Researcher: The target is methylated-DNA--protein-cysteine methyltransferase: MYDAYMKAPKELGKAYLHICCSDTGVKSVFFCDSKIINENPNDIALCCIDQLQNYFKGLQRSFDLPLDLKGSNFQKKVWEHLCEIKFGETKSYKEIALQLGGSNYSRAVGTANSKNPISIIIPCHRVIANDGKLSGYAGGAEIKKWLLEHEKNVLLNHHQNKHS

The starting minibinder is: GKAEEARRLHEAFVATDPERGPEEMDALKEEVTALLLEVRAAGAPDTPAGQREREEVRRLYVESLRALYEQLRKEEAEEEREHQ

Predicted structure:
């Protein structure tokens, strides 16, 4: 296992992101407050840090990283559909459930969304309730709100620069 | 091409100079970042020669990221000792 930390944006109330990789891919990315595990990044972890830093700077809107996902077949299908949601866009739990075979899966999609092991890179923050409420995010509603606003702000600055 | 540019930046970055100043390191970090952005924008080339160039640039990019990571951790450790 290969572990590393990067600083999280100051506004999020968490000091770090903890990145864990295998030889074949990213296994997890979680917000945390302290560096508990000794750092020993492999090449995948270094690339992950660089791409996440670029994401926070607004320089990168998608990720090019191999993933090493552990979970049920249903969880993996949910996470794969989440990865199709583009930067700055959102989908409802019901919309994802319909892609998986029916709206009756909406609660199960929410549970899988909250168990996402790879924050940001698997964009579970981009899934919202039909009424707009920000629930079901592993890192909490405040982080989810910040990530959504960050993506909106990056797109707004792009449009302003394009027209200025 | 881009592989030759990446090789020059990597060789400059790893060249032994124990007295390399922070301004020179910052300039190398900026060039590595620019090369990263070019590699990502290039996409997947169709030819075997293009694939080899892309792979070499990616390898040099990763080596540059590791060198920057190790330098950052050295600087953090040195700062901690100075405050003991």

Modeller: All structures and binding effects here are computed predictions, not measurements.

Researcher: Binder Leu65, in helix 3, rests against target Leu46, Cys47 and Asp50. Does Leu65 to Tyr damage the interface?

Modeller: Yes, predicted binding suffers greatly. No reliable binding position emerges, perhaps because the ring is too bulky here.

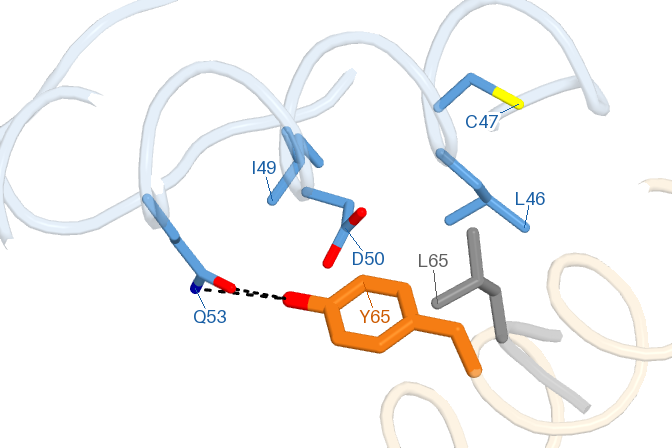
Leu65 to Tyr, with the old side chain gray, the new one orange, and target residues including Leu46, Cys47 and Asp50 blue. In every panel, a dashed line is a polar contact in that particular model; some don't hold up in repeat predictions, and the text doesn't count them.

Researcher: Binder Arg66 salt-bridges to target Asp43, touches Leu46 and hydrogen-bonds to Pro41's backbone. Does Arg66 to Ile improve recognition?

Modeller: No, predicted recognition worsens, and the binder's placement is uncertain. Isoleucine can make neither polar contact, which probably explains the loss.

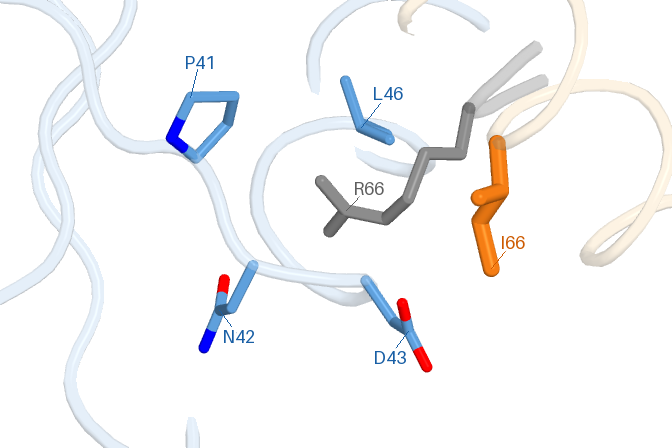
Arg66 to Ile, near target Pro41, Asp43 and Leu46.

Researcher: Binder Arg58 has no regular partner. What comes of combining Arg58 to Ser, Leu65 to Met and Arg66 to His?

Modeller: Decline, predicted to be large. No dependable complex emerges, and the blame cannot be divided among the changes.

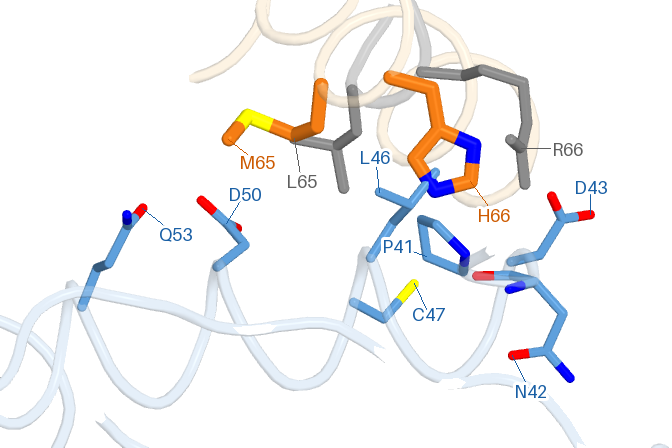
Arg66 to His and Leu65 to Met, overlaid on the earlier pose beside target Asp43, Leu46 and Asp50.

Researcher: Back at the leucine touching target Leu46, Cys47 and Asp50, does Leu65 to Ala hurt binding?

Modeller: No, predicted binding benefits greatly, and this becomes the working design. Alanine keeps those neighbours, binder Leu68 reaches target Asp50 and Gln53, and binder Tyr69 reaches target Ile49. A small side chain probably lets the helix settle better, although binder Tyr61 loses target Asp50 and binder Arg66 loses its backbone bond.

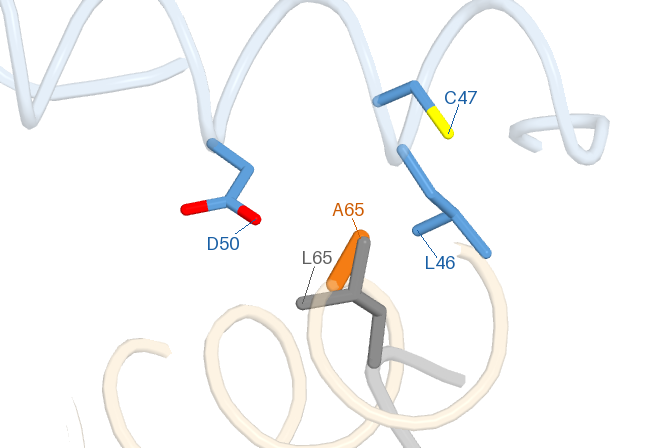
Leu65 to Ala, beside target Leu46, Cys47 and Asp50.

Researcher: In helix 2, binder Thr33 grazes target Asn54. Is the target better recognized with Thr33 to Gln?

Modeller: No, modelled recognition is much worse. Glutamine gains a hydrogen bond to target Asp50, so the contacts don't explain the drop.

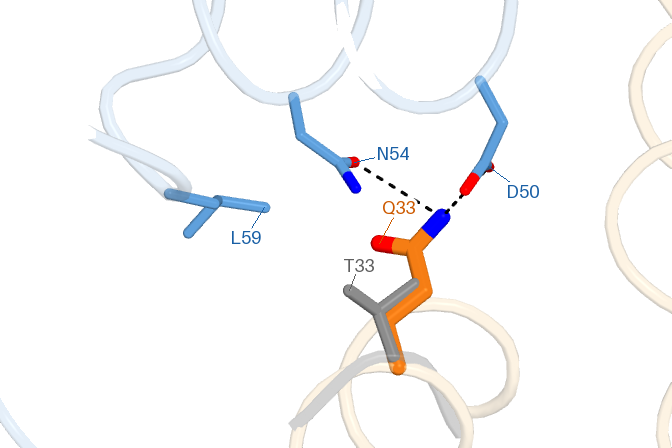
Thr33 to Gln, near target Asp50, Asn54 and Leu59.

Researcher: Binder Glu30 touches target Leu59, while binder Arg73 bonds to target Tyr5's backbone and pairs with Glu39, near the like-charged Lys35. How would you sum up Glu30 to Asn, Thr33 to Arg and Arg73 to Lys together?

Modeller: A predicted improvement, and all three carry forward. Asn30 hydrogen-bonds to target Asn54, Arg33 meets target Gln51 and Gln60, and Lys73 keeps arginine's partners. Binder Ala65 loses its packing, but binder Lys29 reaches target Asp50 and binder Arg58 pairs with target Asp43. Fuller engagement of helix 2 may help, though no single change can be credited.

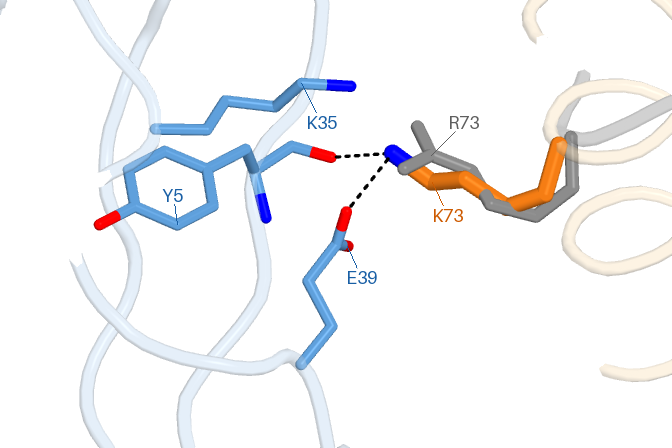
Arg73 to Lys, with target Tyr5, Lys35 and Glu39.

Researcher: Binder Arg58 now has that salt bridge to target Asp43. Does Arg58 to Tyr harm the interface?

Modeller: Yes, binding is expected to suffer. Tyrosine lies against target Cys47, which apparently cannot repay the lost charge pair. Binder Arg33 also leaves target Gln51.

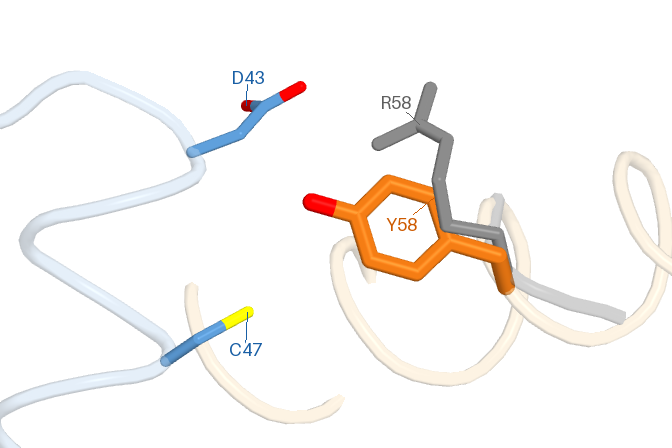
Arg58 to Tyr, beside target Asp43 and Cys47.

Researcher: In the working design, binder Tyr61 touches target Cys47 and Asp50, again hydrogen-bonding to the latter. Does Tyr61 to Phe improve recognition?

Modeller: No, predicted recognition worsens sharply. The ring still touches target Asp50, but without a hydroxyl it cannot bond there. That bond may steady the wider interface, since binder Asn30 and Arg33 lose contacts too.

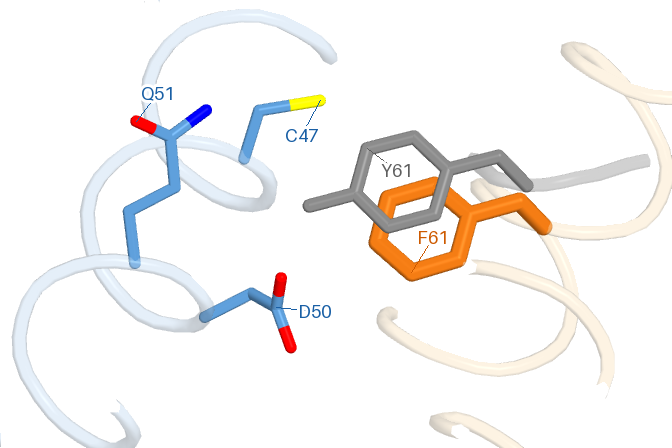
Tyr61 to Phe, with target Cys47, Asp50 and Gln51.

Researcher: Binder Tyr69 hydrogen-bonds to target Glu39 and nestles against Pro41, Leu46 and Ile49. What verdict describes Tyr69 to Met?

Modeller: Decline, and a steep one in the prediction, with no trustworthy placement. Methionine is hydrophobic, but probably cannot replace both a flat ring and its hydroxyl.

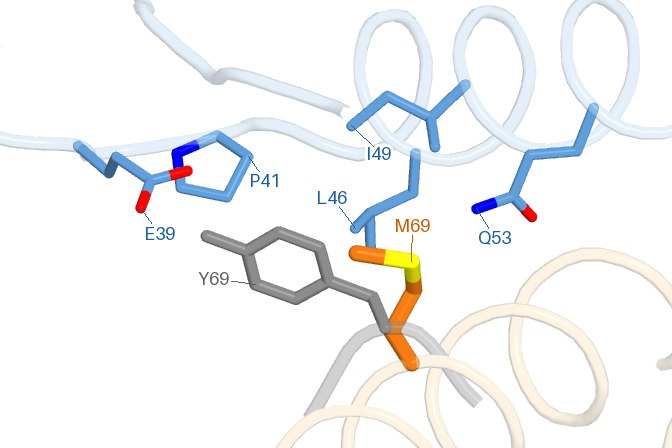
Tyr69 to Met, among target Glu39, Pro41, Leu46 and Ile49.

Researcher: Binder Met25, in helix 2, has no lasting contact with the target. Is Met25 to Arg damaging?

Modeller: No, predicted binding benefits, and the change joins the working design. Arginine has no consistent partner either, so contacts don't explain the gain. Added positive charge might suit this acidic target surface from a distance.

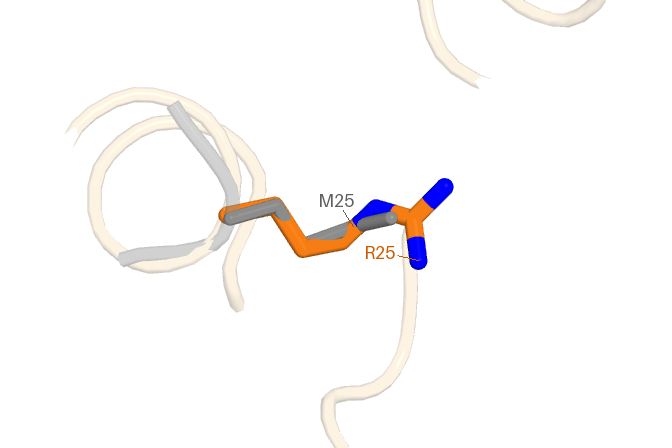
Met25 to Arg, with no target residue near enough to show.

Researcher: Returning to the tyrosine on target Cys47 and Asp50, does Tyr61 to Asn give better recognition?

Modeller: No, computed recognition is far poorer. Asparagine holds no stable contact and the binder shifts, its Arg33 replacing its Lys29 as the charge partner of target Asp50. A polar group seems insufficient without tyrosine's reach.

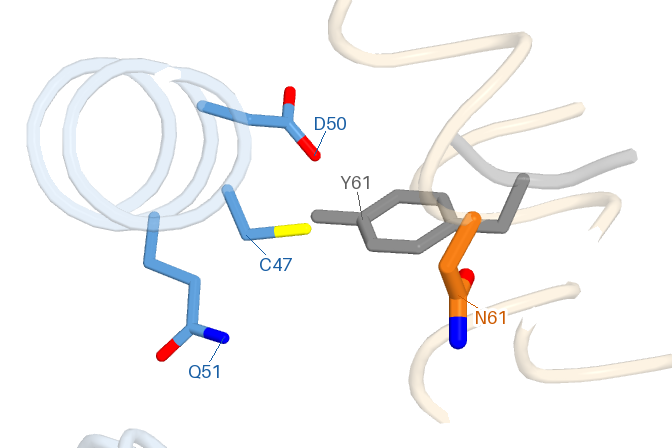
Tyr61 to Asn, near target Cys47, Asp50 and Gln51.

Researcher: Binder Arg33 touches target Gln51, binder Arg40 salt-bridges to target Asp64, and binder Glu82 has no regular partner. Briefly, what follows from Arg33 to Leu, Arg40 to Leu and Glu82 to Arg?

Modeller: A predicted decline. Both leucines only brush the target, Arg82 finds no partner, and binder Arg58 loses target Asp43. The lost salt bridges are a plausible cause, though this step isolates no change.

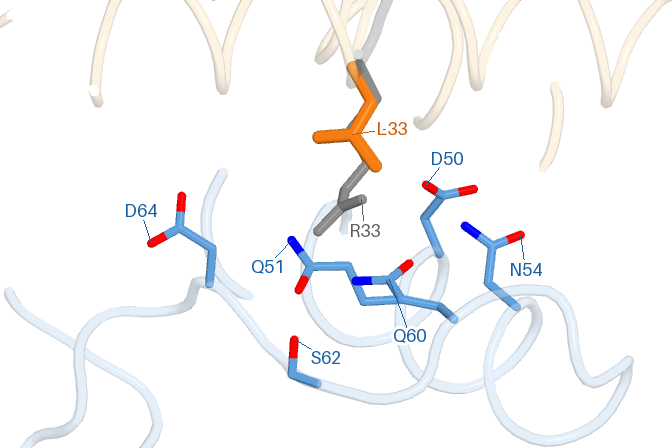
Arg33 to Leu, near target Asp50, Gln51, Asn54 and Gln60.

Researcher: Binder Ala65 now skims target Leu46 and Asp50, binder Glu80 skims target Tyr16 and Lys35, and binder Tyr69 sits as before. Do Ala65 to Ser, Tyr69 to Met and Glu80 to Ser weaken the interface?

Modeller: Yes, predicted binding suffers badly, with no convincing complex. Tyr69 to Met was very costly alone and may suffice to explain this.

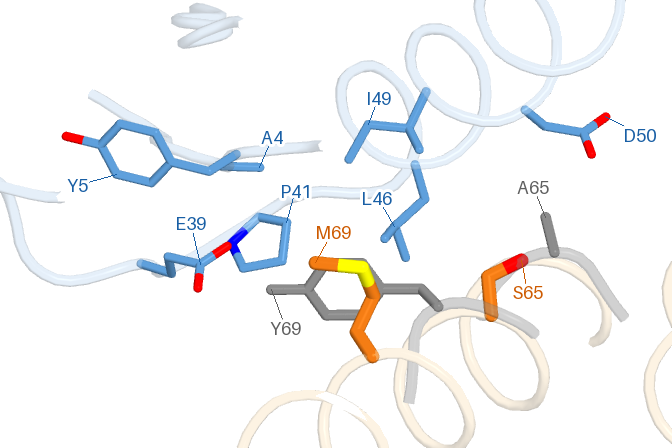
Tyr69 to Met and Ala65 to Ser, near target Glu39, Pro41, Leu46 and Asp50.

Researcher: Binder Tyr69's hydrogen-bond partner, target Glu39, is acidic. Does Tyr69 to Arg enhance recognition?

Modeller: No, modelled recognition falls steeply. Arginine forms no lasting contact, the binder moves, and its Lys73 loses target Tyr5. The hydrophobic patch beside target Glu39 probably needs the ring.

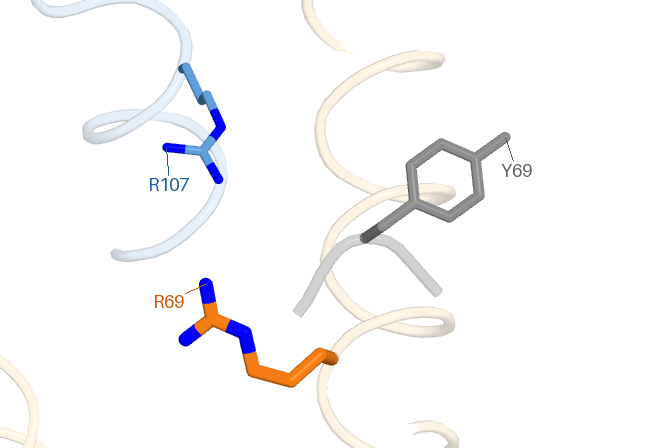
Tyr69 to Arg, with the old binder overlaid on the new pose and target Arg107 shown.

Researcher: Binder Lys73 still holds target Tyr5 and Glu39, with binder Ala65 and Tyr69 beside target Leu46. What is your word for Ala65 to Lys, Tyr69 to Thr and Lys73 to Tyr?

Modeller: Decline, predicted to be severe, with the placement unresolved. Crowding at position 65, the missing ring at 69 and the lost charge at 73 could each contribute.

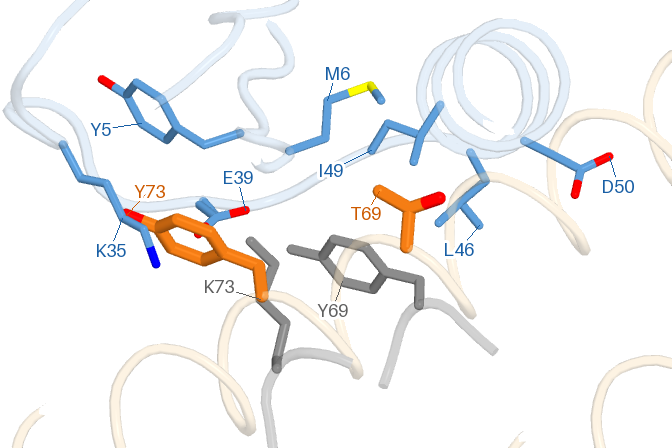
Tyr69 to Thr and Lys73 to Tyr, overlaid on the earlier pose near target Tyr5, Glu39 and Leu46.

Researcher: Binder Asn30 bonds to target Asn54, binder Arg33 touches target Gln51, and binder Tyr61 holds target Cys47 and Asp50. Do Asn30 to Glu, Arg33 to Lys and Tyr61 to Phe impair binding?

Modeller: Yes, the predicted loss is large. Lys33 takes over target Asn54, but Glu30 only grazes target Leu59, Phe61 disengages, and binder Asp26 and Lys29 lose salt bridges. Tyr61 to Phe, already costly alone, is a likely contributor.

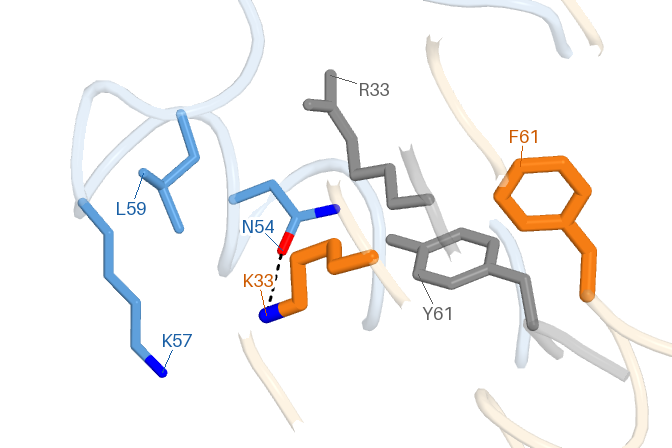
Arg33 to Lys and Tyr61 to Phe, with the old binder overlaid on the new pose near target Asn54, Lys57 and Leu59.

Researcher: At the asparagine bonded to target Asn54, does Asn30 to Arg alone improve recognition?

Modeller: No, predicted recognition is much worse. Arginine lies against target Leu59 instead, and binder Leu37 and Tyr61 lose packing against target Asp64 and Asp50, respectively. The short amide probably fits its bonding partner better.

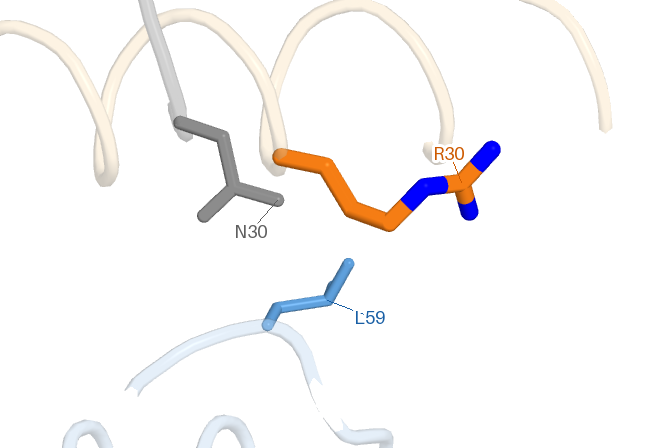
Asn30 to Arg, with the old binder overlaid on the new pose beside target Leu59.

Researcher: Which design comes out best overall?

Modeller: The one carrying Met25 to Arg, Glu30 to Asn, Thr33 to Arg, Leu65 to Ala and Arg73 to Lys. Its interface is confidently modelled, and it is predicted to bind far better than the start: GKAEEARRLHEAFVATDPERGPEERDALKNEVRALLLEVRAAGAPDTPAGQREREEVRRLYVESARALYEQLKKEEAEEEREHQ

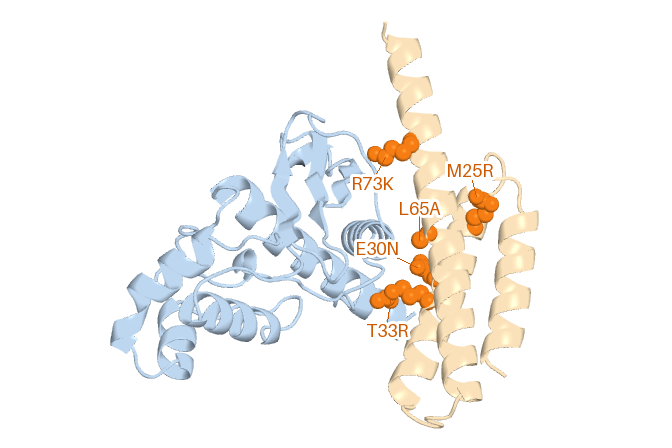
The final complex, with the target pale blue, the binder pale orange and the changed side chains as orange spheres.

Researcher: What does this target want from a binder?

Modeller: The predictions favor two tyrosines on binder helix 3, each offering a ring and a hydroxyl: Tyr61 at target Cys47 and Asp50, and Tyr69 at target Glu39, Pro41, Leu46 and Ile49. Between them, position 65 does best with a small alanine.

Around that core, they favor positive side chains facing the target's acids: binder Arg58 and Arg66 at target Asp43, binder Lys73 at target Glu39, binder Lys29 at target Asp50, and binder Arg40 at target Asp64. Of these, only positions 58 and 66 are tested alone. On helix 2, they also favor Asn30 for target Asn54, arginine at 25 and, less certainly, arginine at 33.

They argue against bulk at position 65, replacing either tyrosine, and trading salt bridges for hydrophobic side chains.